# Reading a nanobody interface on a red clover ribonuclease 3-like protein

The target is a ribonuclease 3-like protein from red clover, Trifolium pratense, possibly just one domain of it. The binder is a 113-residue nanobody.

Target sequence: MRSTPTFTIFAIFLITILPHGHSSSPFSTALETLQKQLGYNFTSVSLLRRAMTHASFSQENNKAFSIVGATIIESTVSFNLISKYIDISAKELNHKLSLISNVDSSCAVDGINLGLHKVVRVSSKTNSSSTAVVCGAFRSIFAAIAIDTGNPCNAGNFFLNIHGGLDLGVYAAM

Starting nanobody: QVQLQESGGGLVQPGGSLRLSCAASGTTYGKGLSGWYRQAPGKERELVASITVLGRIKYAESVEGRFTISRDNVKNTLYLQMNSLKPEDTAMYYCRDLVTNSWGQGTQVTVSS

Predicted starting complex, target first:
Amino acid sequence: MRSTPTFTIFAIFLITILPHGHSSSPFSTALETLQKQLGYNFTSVSLLRRAMTHASFSQENNKAFSIVGATIIESTVSFNLISKYIDISAKELNHKLSLISNVDSSCAVDGINLGLHKVVRVSSKTNSSSTAVVCGAFRSIFAAIAIDTGNPCNAGNFFLNIHGGLDLGVYAAM
Amino acid sequence: QVQLQESGGGLVQPGGSLRLSCAASGTTYGKGLSGWYRQAPGKERELVASITVLGRIKYAESVEGRFTISRDNVKNTLYLQMNSLKPEDTAMYYCRDLVTNSWGQGTQVTVSS
């Protein structure tokens, strides 16, 4: 049986702090701003909080979320490409996926454009602007949206609306 | 469920202007209104102009400099200002909400003398 006394202590710690008349922290304010930028209001804001928490900051962090988010992005892009170009070669499909998945030239660029380097929390010894940190946070958003909505396809559509400029399929539910 | 309704199409002379509107109602995720598409008779539907959630805009080469896309998130409305219209712009114009993957019914634009 896995025991998390630190998690239990965190929960108790949060309960004992709440009587202070909670005020917005800079991090909570940044999460509210990010939701407005995304055009999505989380039902469970704790999911976005986790997505914006690097492994250097807390055991409850975005590491697994970033893996799920990467698969959502690739599934969304590949499905939309093949829906538009049914005869696309595997070589061309893999090439386009490698471009969209590139940490430095695509993923982190999108993350910086959302200002995630100013939102993600890291330890004092971790650079929140590094491409790995920013890309991890960016990917994690789509895992968070997928969980919050129960729908990975909706999360993928949020990625398409952020990244933009893709000549994708127009298969729309007609 | 989201419903999209285009309006503002019509018959116009070459060189004229039209302003298309797309109103979204029902369940939306906010800034999902993302683009205008068109389909001429016998042709595939093509992207005319797109706008991302962060406001980055892209135009088809054939309309760049003549068309302007904008979005009003308060009214939940997407616009396409079309200036210097040409006969080649004749098509049915559709708006799209990319987040819900929804389309409007279309509005006809006809450019002829």

The site combines helical residues, including the target's L38, D110, L114 and much of N154 to H163, with neighboring loops. Numbering runs sequentially along each chain and follows no antibody scheme.

Nothing here was measured: every structure and outcome is a computer prediction. Each trial makes one replacement in the incumbent, the best design so far, and is judged against it.

## Trial 1: L98I

The binder's L98, in CDR3, rests against the target's L160 and N161. Is L98I bad news for predicted binding?

No, it is good news, and the variant becomes the incumbent. I98 lies against the same residues, so the contacts do not explain the gain. Isoleucine branches closer to the backbone and may steady the loop.

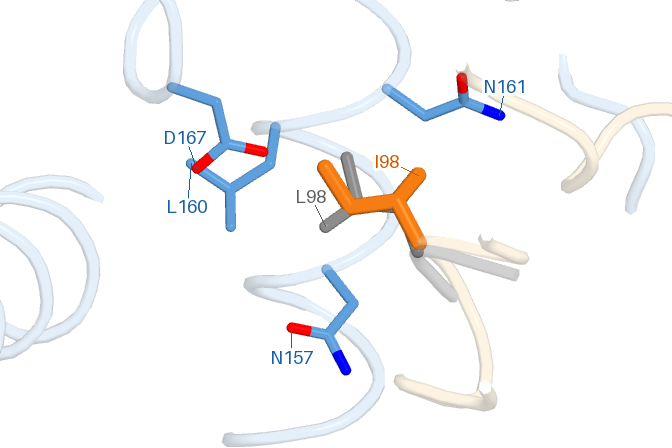
L98I with target N157, L160, N161 and D167, showing the old side chain in gray, the new one in orange and target residues in blue. Dashes in these pictures mark polar contacts in a single prediction; only those that persist from model to model count as bonds in the text.

## Trial 2: T52I

The binder's T52, in CDR2, only grazes the target's N161 through G164. Is the T52I variant expected to bind less or more avidly than the incumbent?

Far less avidly, so T52 stays. I52 packs against target N161 and G164, but N161's side chain loses its hydrogen bond to the backbone of binder V53, and binder V99 stops packing on it. The extra bulk probably gains local contact by disturbing more valuable neighbors.

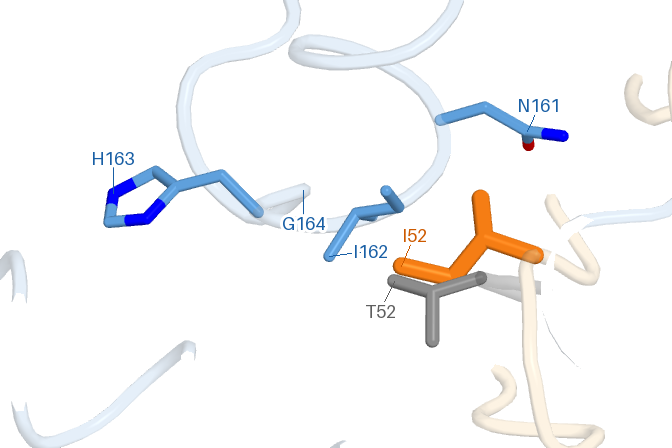
T52I with target N161, I162, H163 and G164.

## Trial 3: K31I

In CDR1, the binder's K31 hydrogen-bonds to the backbone of target K36 through its side chain, and to target N161 through its own backbone. What consequence would you predict for target engagement from K31I?

Probably much weaker engagement, and lysine is kept. The model cannot place the variant with confidence. Isoleucine has neither lysine's reach nor its amino group, so losing the link to target K36 is a plausible cause.

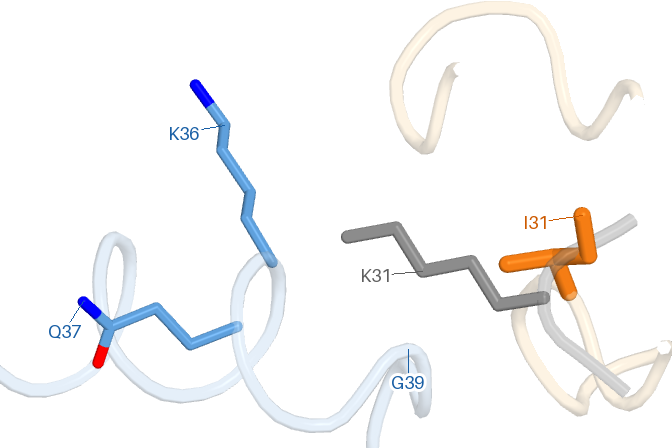
K31I with target K36, Q37 and G39.

## Trial 4: Y59F

The binder's Y59, in CDR2, makes no lasting contact with the target. What does Y59F do to predicted affinity?

Nothing meaningful; the computed affinity holds steady and the incumbent stands. F59 also stays clear of the target. Removing a hydroxyl away from the interface seems to matter little.

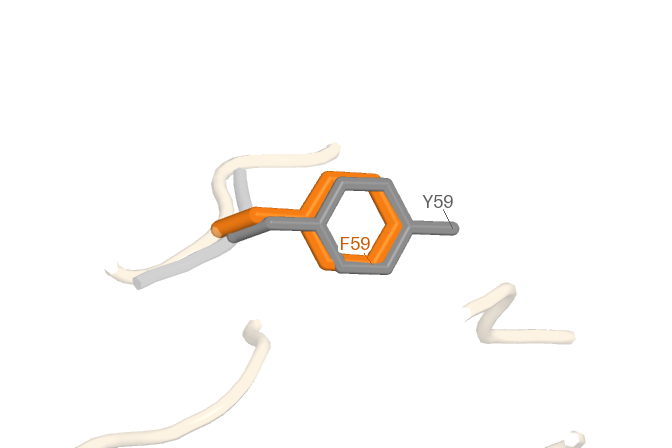
Y59F, with no target residue near enough to be drawn.

## Trial 5: T52S

The binder's T52 sits lightly against the target's N161 through G164. Does T52S give better predicted affinity than the incumbent has?

No, poorer affinity, and it is set aside. S52 still skims target N161, I162 and G164, but no longer H163, and the bond from binder V53's backbone to N161's side chain disappears again. Serine retains the hydroxyl, so threonine's methyl group may help keep this loop in shape.

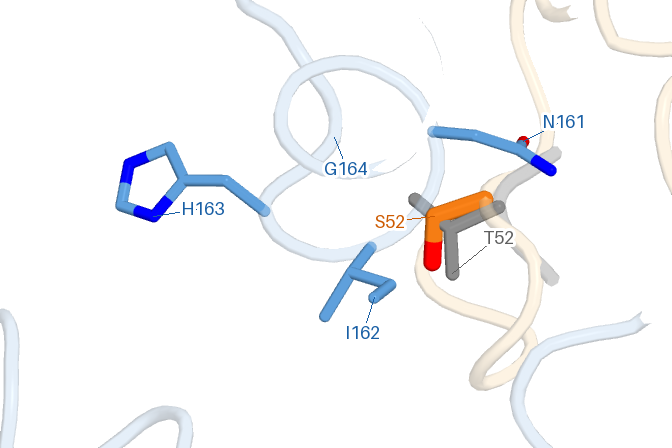
T52S with target N161, I162, H163 and G164.

## Trial 6: K58M

The binder's K58, in CDR2, hydrogen-bonds to the backbone of target G165 in the starting design, but has no steady partner in the incumbent. Could K58M give a tighter hold in the model?

No, the predicted hold stays similar, and the change is not adopted. M58 finds no steady partner either. The positive charge appears dispensable, while a flexible hydrophobic chain adds nothing evident.

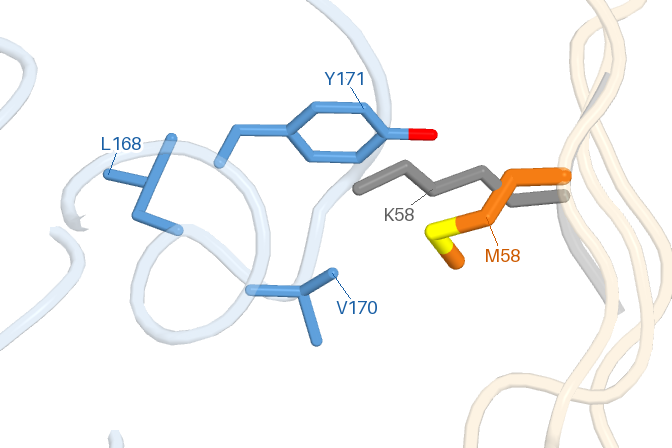
K58M with target L168, V170 and Y171.

## Trial 7: T52M

Methionine is longer and more flexible than the binder's T52, which brushes target N161 through G164. Is T52M bad news for modelled binding?

Yes, it is bad news, and threonine remains. M52 presses on target N161 and G164, while binder V99 loses its packing on N161. Larger and smaller replacements have each cost a contact with N161, which suggests that threonine's particular size and shape suit the local arrangement.

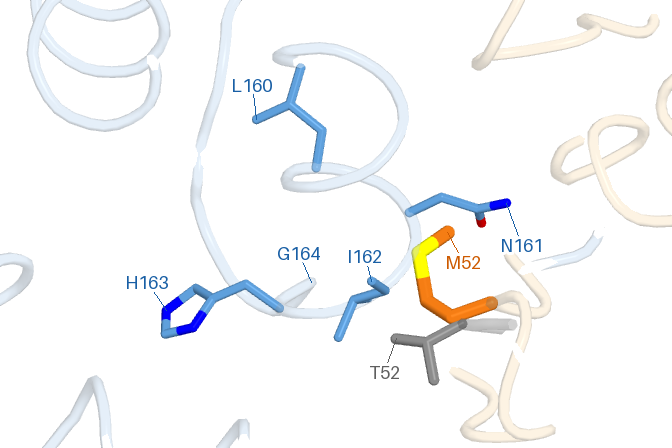
T52M with target L160, N161, I162, H163 and G164.

## Trial 8: K58F

The binder's K58 has no consistent contact with the target in the incumbent. Is the K58F variant predicted to bind less or more avidly?

More avidly, and it takes over as the incumbent, carrying I98 and F58. The new ring packs against target G164, G165 and V170. Glycines leave their backbone exposed, offering a surface on which a flat ring can lie. Since methionine brings no gain, shape probably matters more than hydrophobicity alone.

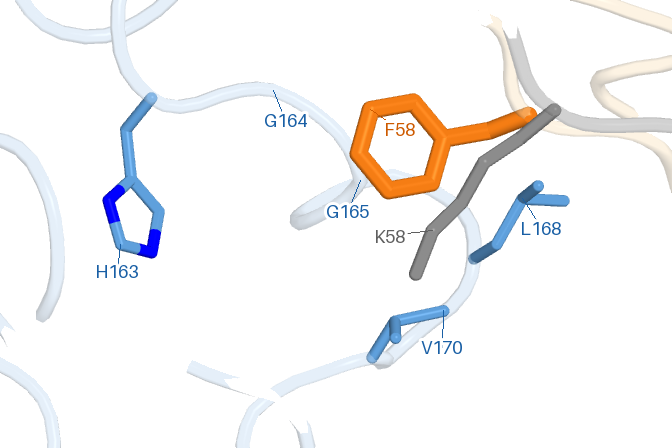
K58F with target H163, G164, G165, L168 and V170.

## Trial 9: V53F

The binder's V53, in CDR2, nestles against target L38, N161 and I162, and its backbone hydrogen-bonds to both the backbone and side chain of N161. What would you predict for target engagement after V53F?

Probably much weaker engagement, so valine stays. No reliable binding arrangement emerges. The ring is likely too large for this space, and pushing the loop outward would break its backbone bonds.

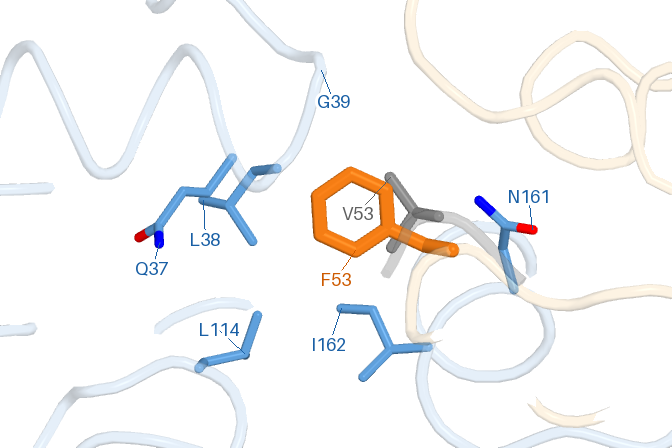
V53F with target Q37, L38, G39, L114, N161 and I162.

## Trial 10: G30S

The binder's G30, in CDR1, makes no steady contact with the target. What does G30S do to computed affinity?

It raises it, and S30 joins I98 and F58 in the incumbent. Serine just brushes target G39, which hardly explains the gain. Being less flexible than glycine, it may help position the binder's Y29 and K31 on either side.

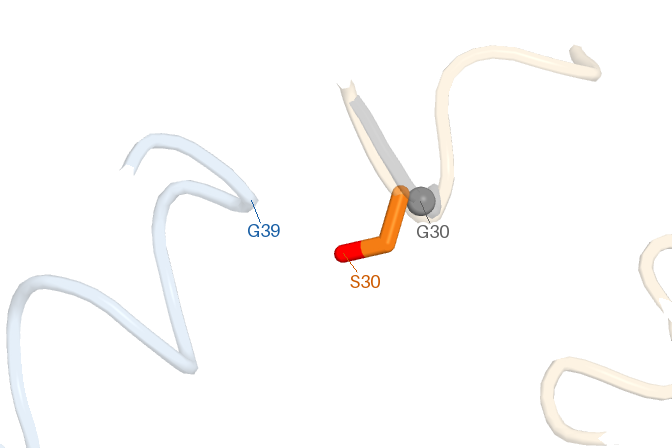
G30S with target G39.

## Trial 11: K31L

The binder's K31 still bonds to the backbone of target K36 and, through its own backbone, to target N161. Does K31L give better predicted affinity than the incumbent has?

No, far poorer affinity, and it is dropped. The nanobody shifts on the target, leaving L31 without steady contact. Binder V53's backbone bond to the side chain of target N161 goes, as does binder R56's bond to the backbone of target H163. Together with the isoleucine result, this suggests that lysine's long, polar side chain helps fix the whole orientation.

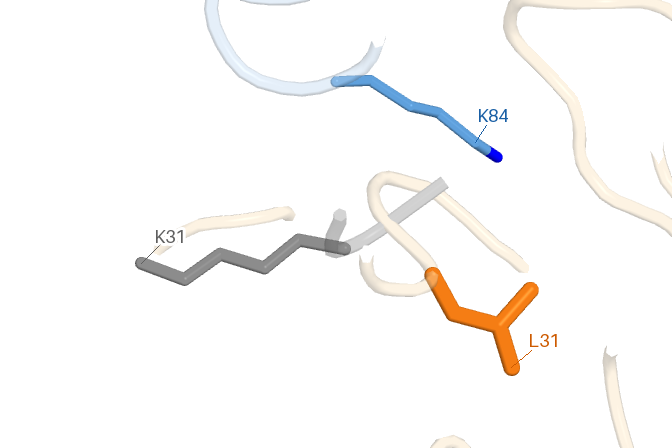
K31L with target K84, the earlier binder overlaid on the variant's pose.

## Trial 12: R96D

The binder's R96, in CDR3, makes only glancing contact with target D167. Could R96D give a tighter predicted hold?

No, a much looser hold is expected, and arginine is retained. The variant's placement on the target is uncertain. Reversing the charge near D167 plausibly turns attraction into repulsion, which can act without close packing.

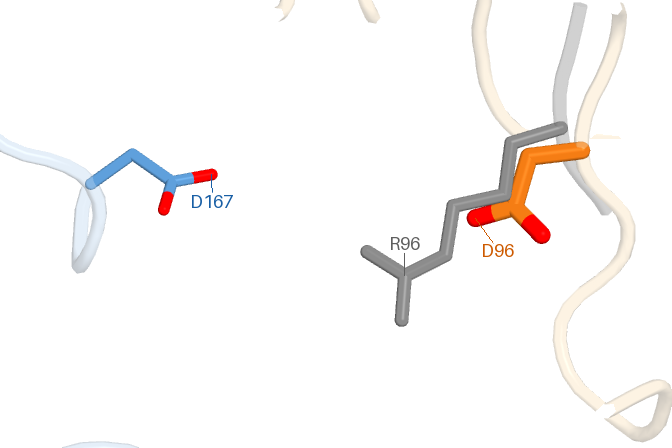
R96D with target D167.

## Trial 13: Y29M

The binder's Y29, in CDR1, lies against the target's aromatic Y40 and F158. Is Y29M bad news for predicted binding?

Yes, very bad news, and the incumbent is unchanged. M29 keeps no steady contact, and binder R56 loses its bond to the backbone of target H163. A flexible chain apparently cannot match a broad ring against this aromatic patch, and the effect reaches CDR2.

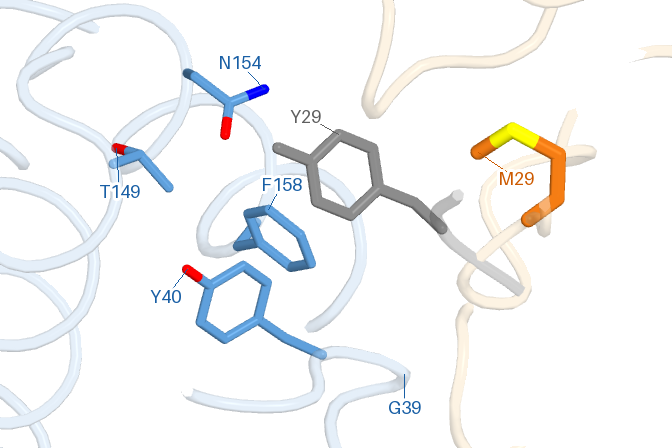
Y29M with target G39, Y40, T149, N154 and F158.

## Trial 14: T52M

The incumbent has gained F58 and S30 since trial 7, and its T52 still grazes target N161 through G164. In this setting, is the T52M variant expected to bind less or more avidly?

Far less avidly, so T52 stays. This time the model settles on no trustworthy pose. Methionine again seems a poor fit beside target N161, though the contacts do not reveal why the penalty is larger here.

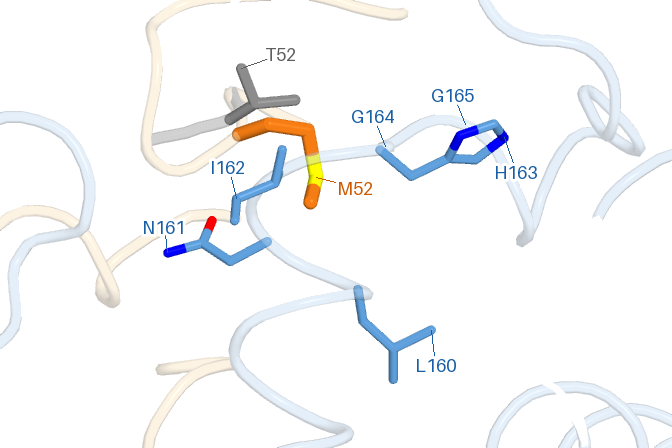
T52M with target L160 through G165, the variant overlaid on the earlier design's pose.

## Trial 15: R56F

The binder's R56, in CDR2, forms a salt bridge with target D110 and a hydrogen bond to the backbone of target H163. What consequence would you predict for target engagement from R56F?

Probably much weaker engagement, and arginine stays. The variant cannot be positioned with confidence. Phenylalanine can neither pair with an acid nor donate a side-chain hydrogen bond, so it likely removes a polar anchor.

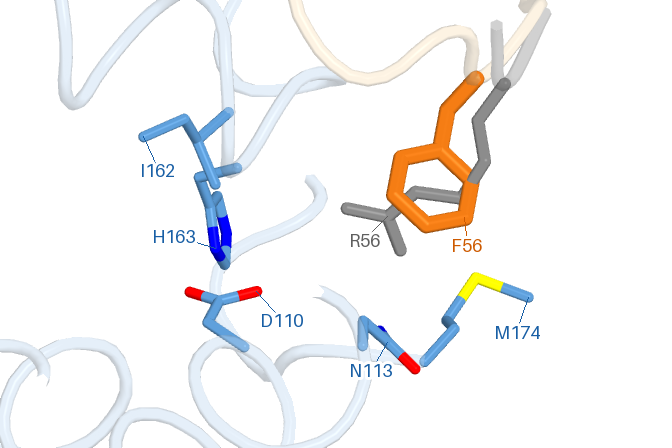
R56F with target D110, N113, I162, H163 and M174, the variant overlaid on the earlier design's pose.

## The resulting design

The best design overall is the incumbent from trial 10, combining L98I, K58F and G30S. It is predicted to bind far better than the starting nanobody, with a confidently modelled interface.

Final nanobody: QVQLQESGGGLVQPGGSLRLSCAASGTTYSKGLSGWYRQAPGKERELVASITVLGRIFYAESVEGRFTISRDNVKNTLYLQMNSLKPEDTAMYYCRDIVTNSWGQGTQVTVSS

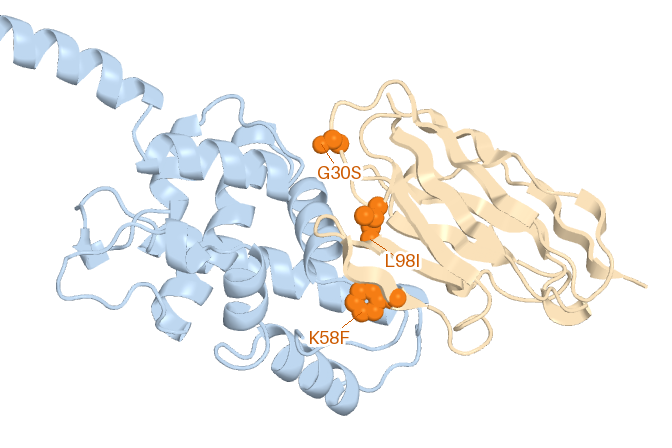
The whole final complex, with the target in pale blue, the binder in pale orange and side chains that differ from the start as orange spheres.

## What this target wants from a binder

The predictions favor a close fit around target N161, which meets the binder's K31, V53, I98 and V99. They prefer compact valine at binder position 53, isoleucine over leucine at 98, and threonine at 52 over every alternative tried.

They also favor aromatic rings at binder position 29, against target Y40 and F158, and at 58, over target G164 and G165. Long, positive side chains suit binder position 31, reaching the backbone of target K36; position 56, pairing with target D110; and position 96, near target D167. Serine is preferred to glycine at binder position 30.

Other modelled contacts go untested: binder L54 packs on target N113 and L114, binder V99 touches target F158 and bonds through its backbone to N154 and N157, and in the framework, binder Y37 hydrogen-bonds to target D167 while binder L47 packs on D167 and L168.

The predictions argue against extra bulk at binder positions 52 and 53, shrinking T52, removing the ring at 29, making K31 or R56 hydrophobic, and placing an acid at 96.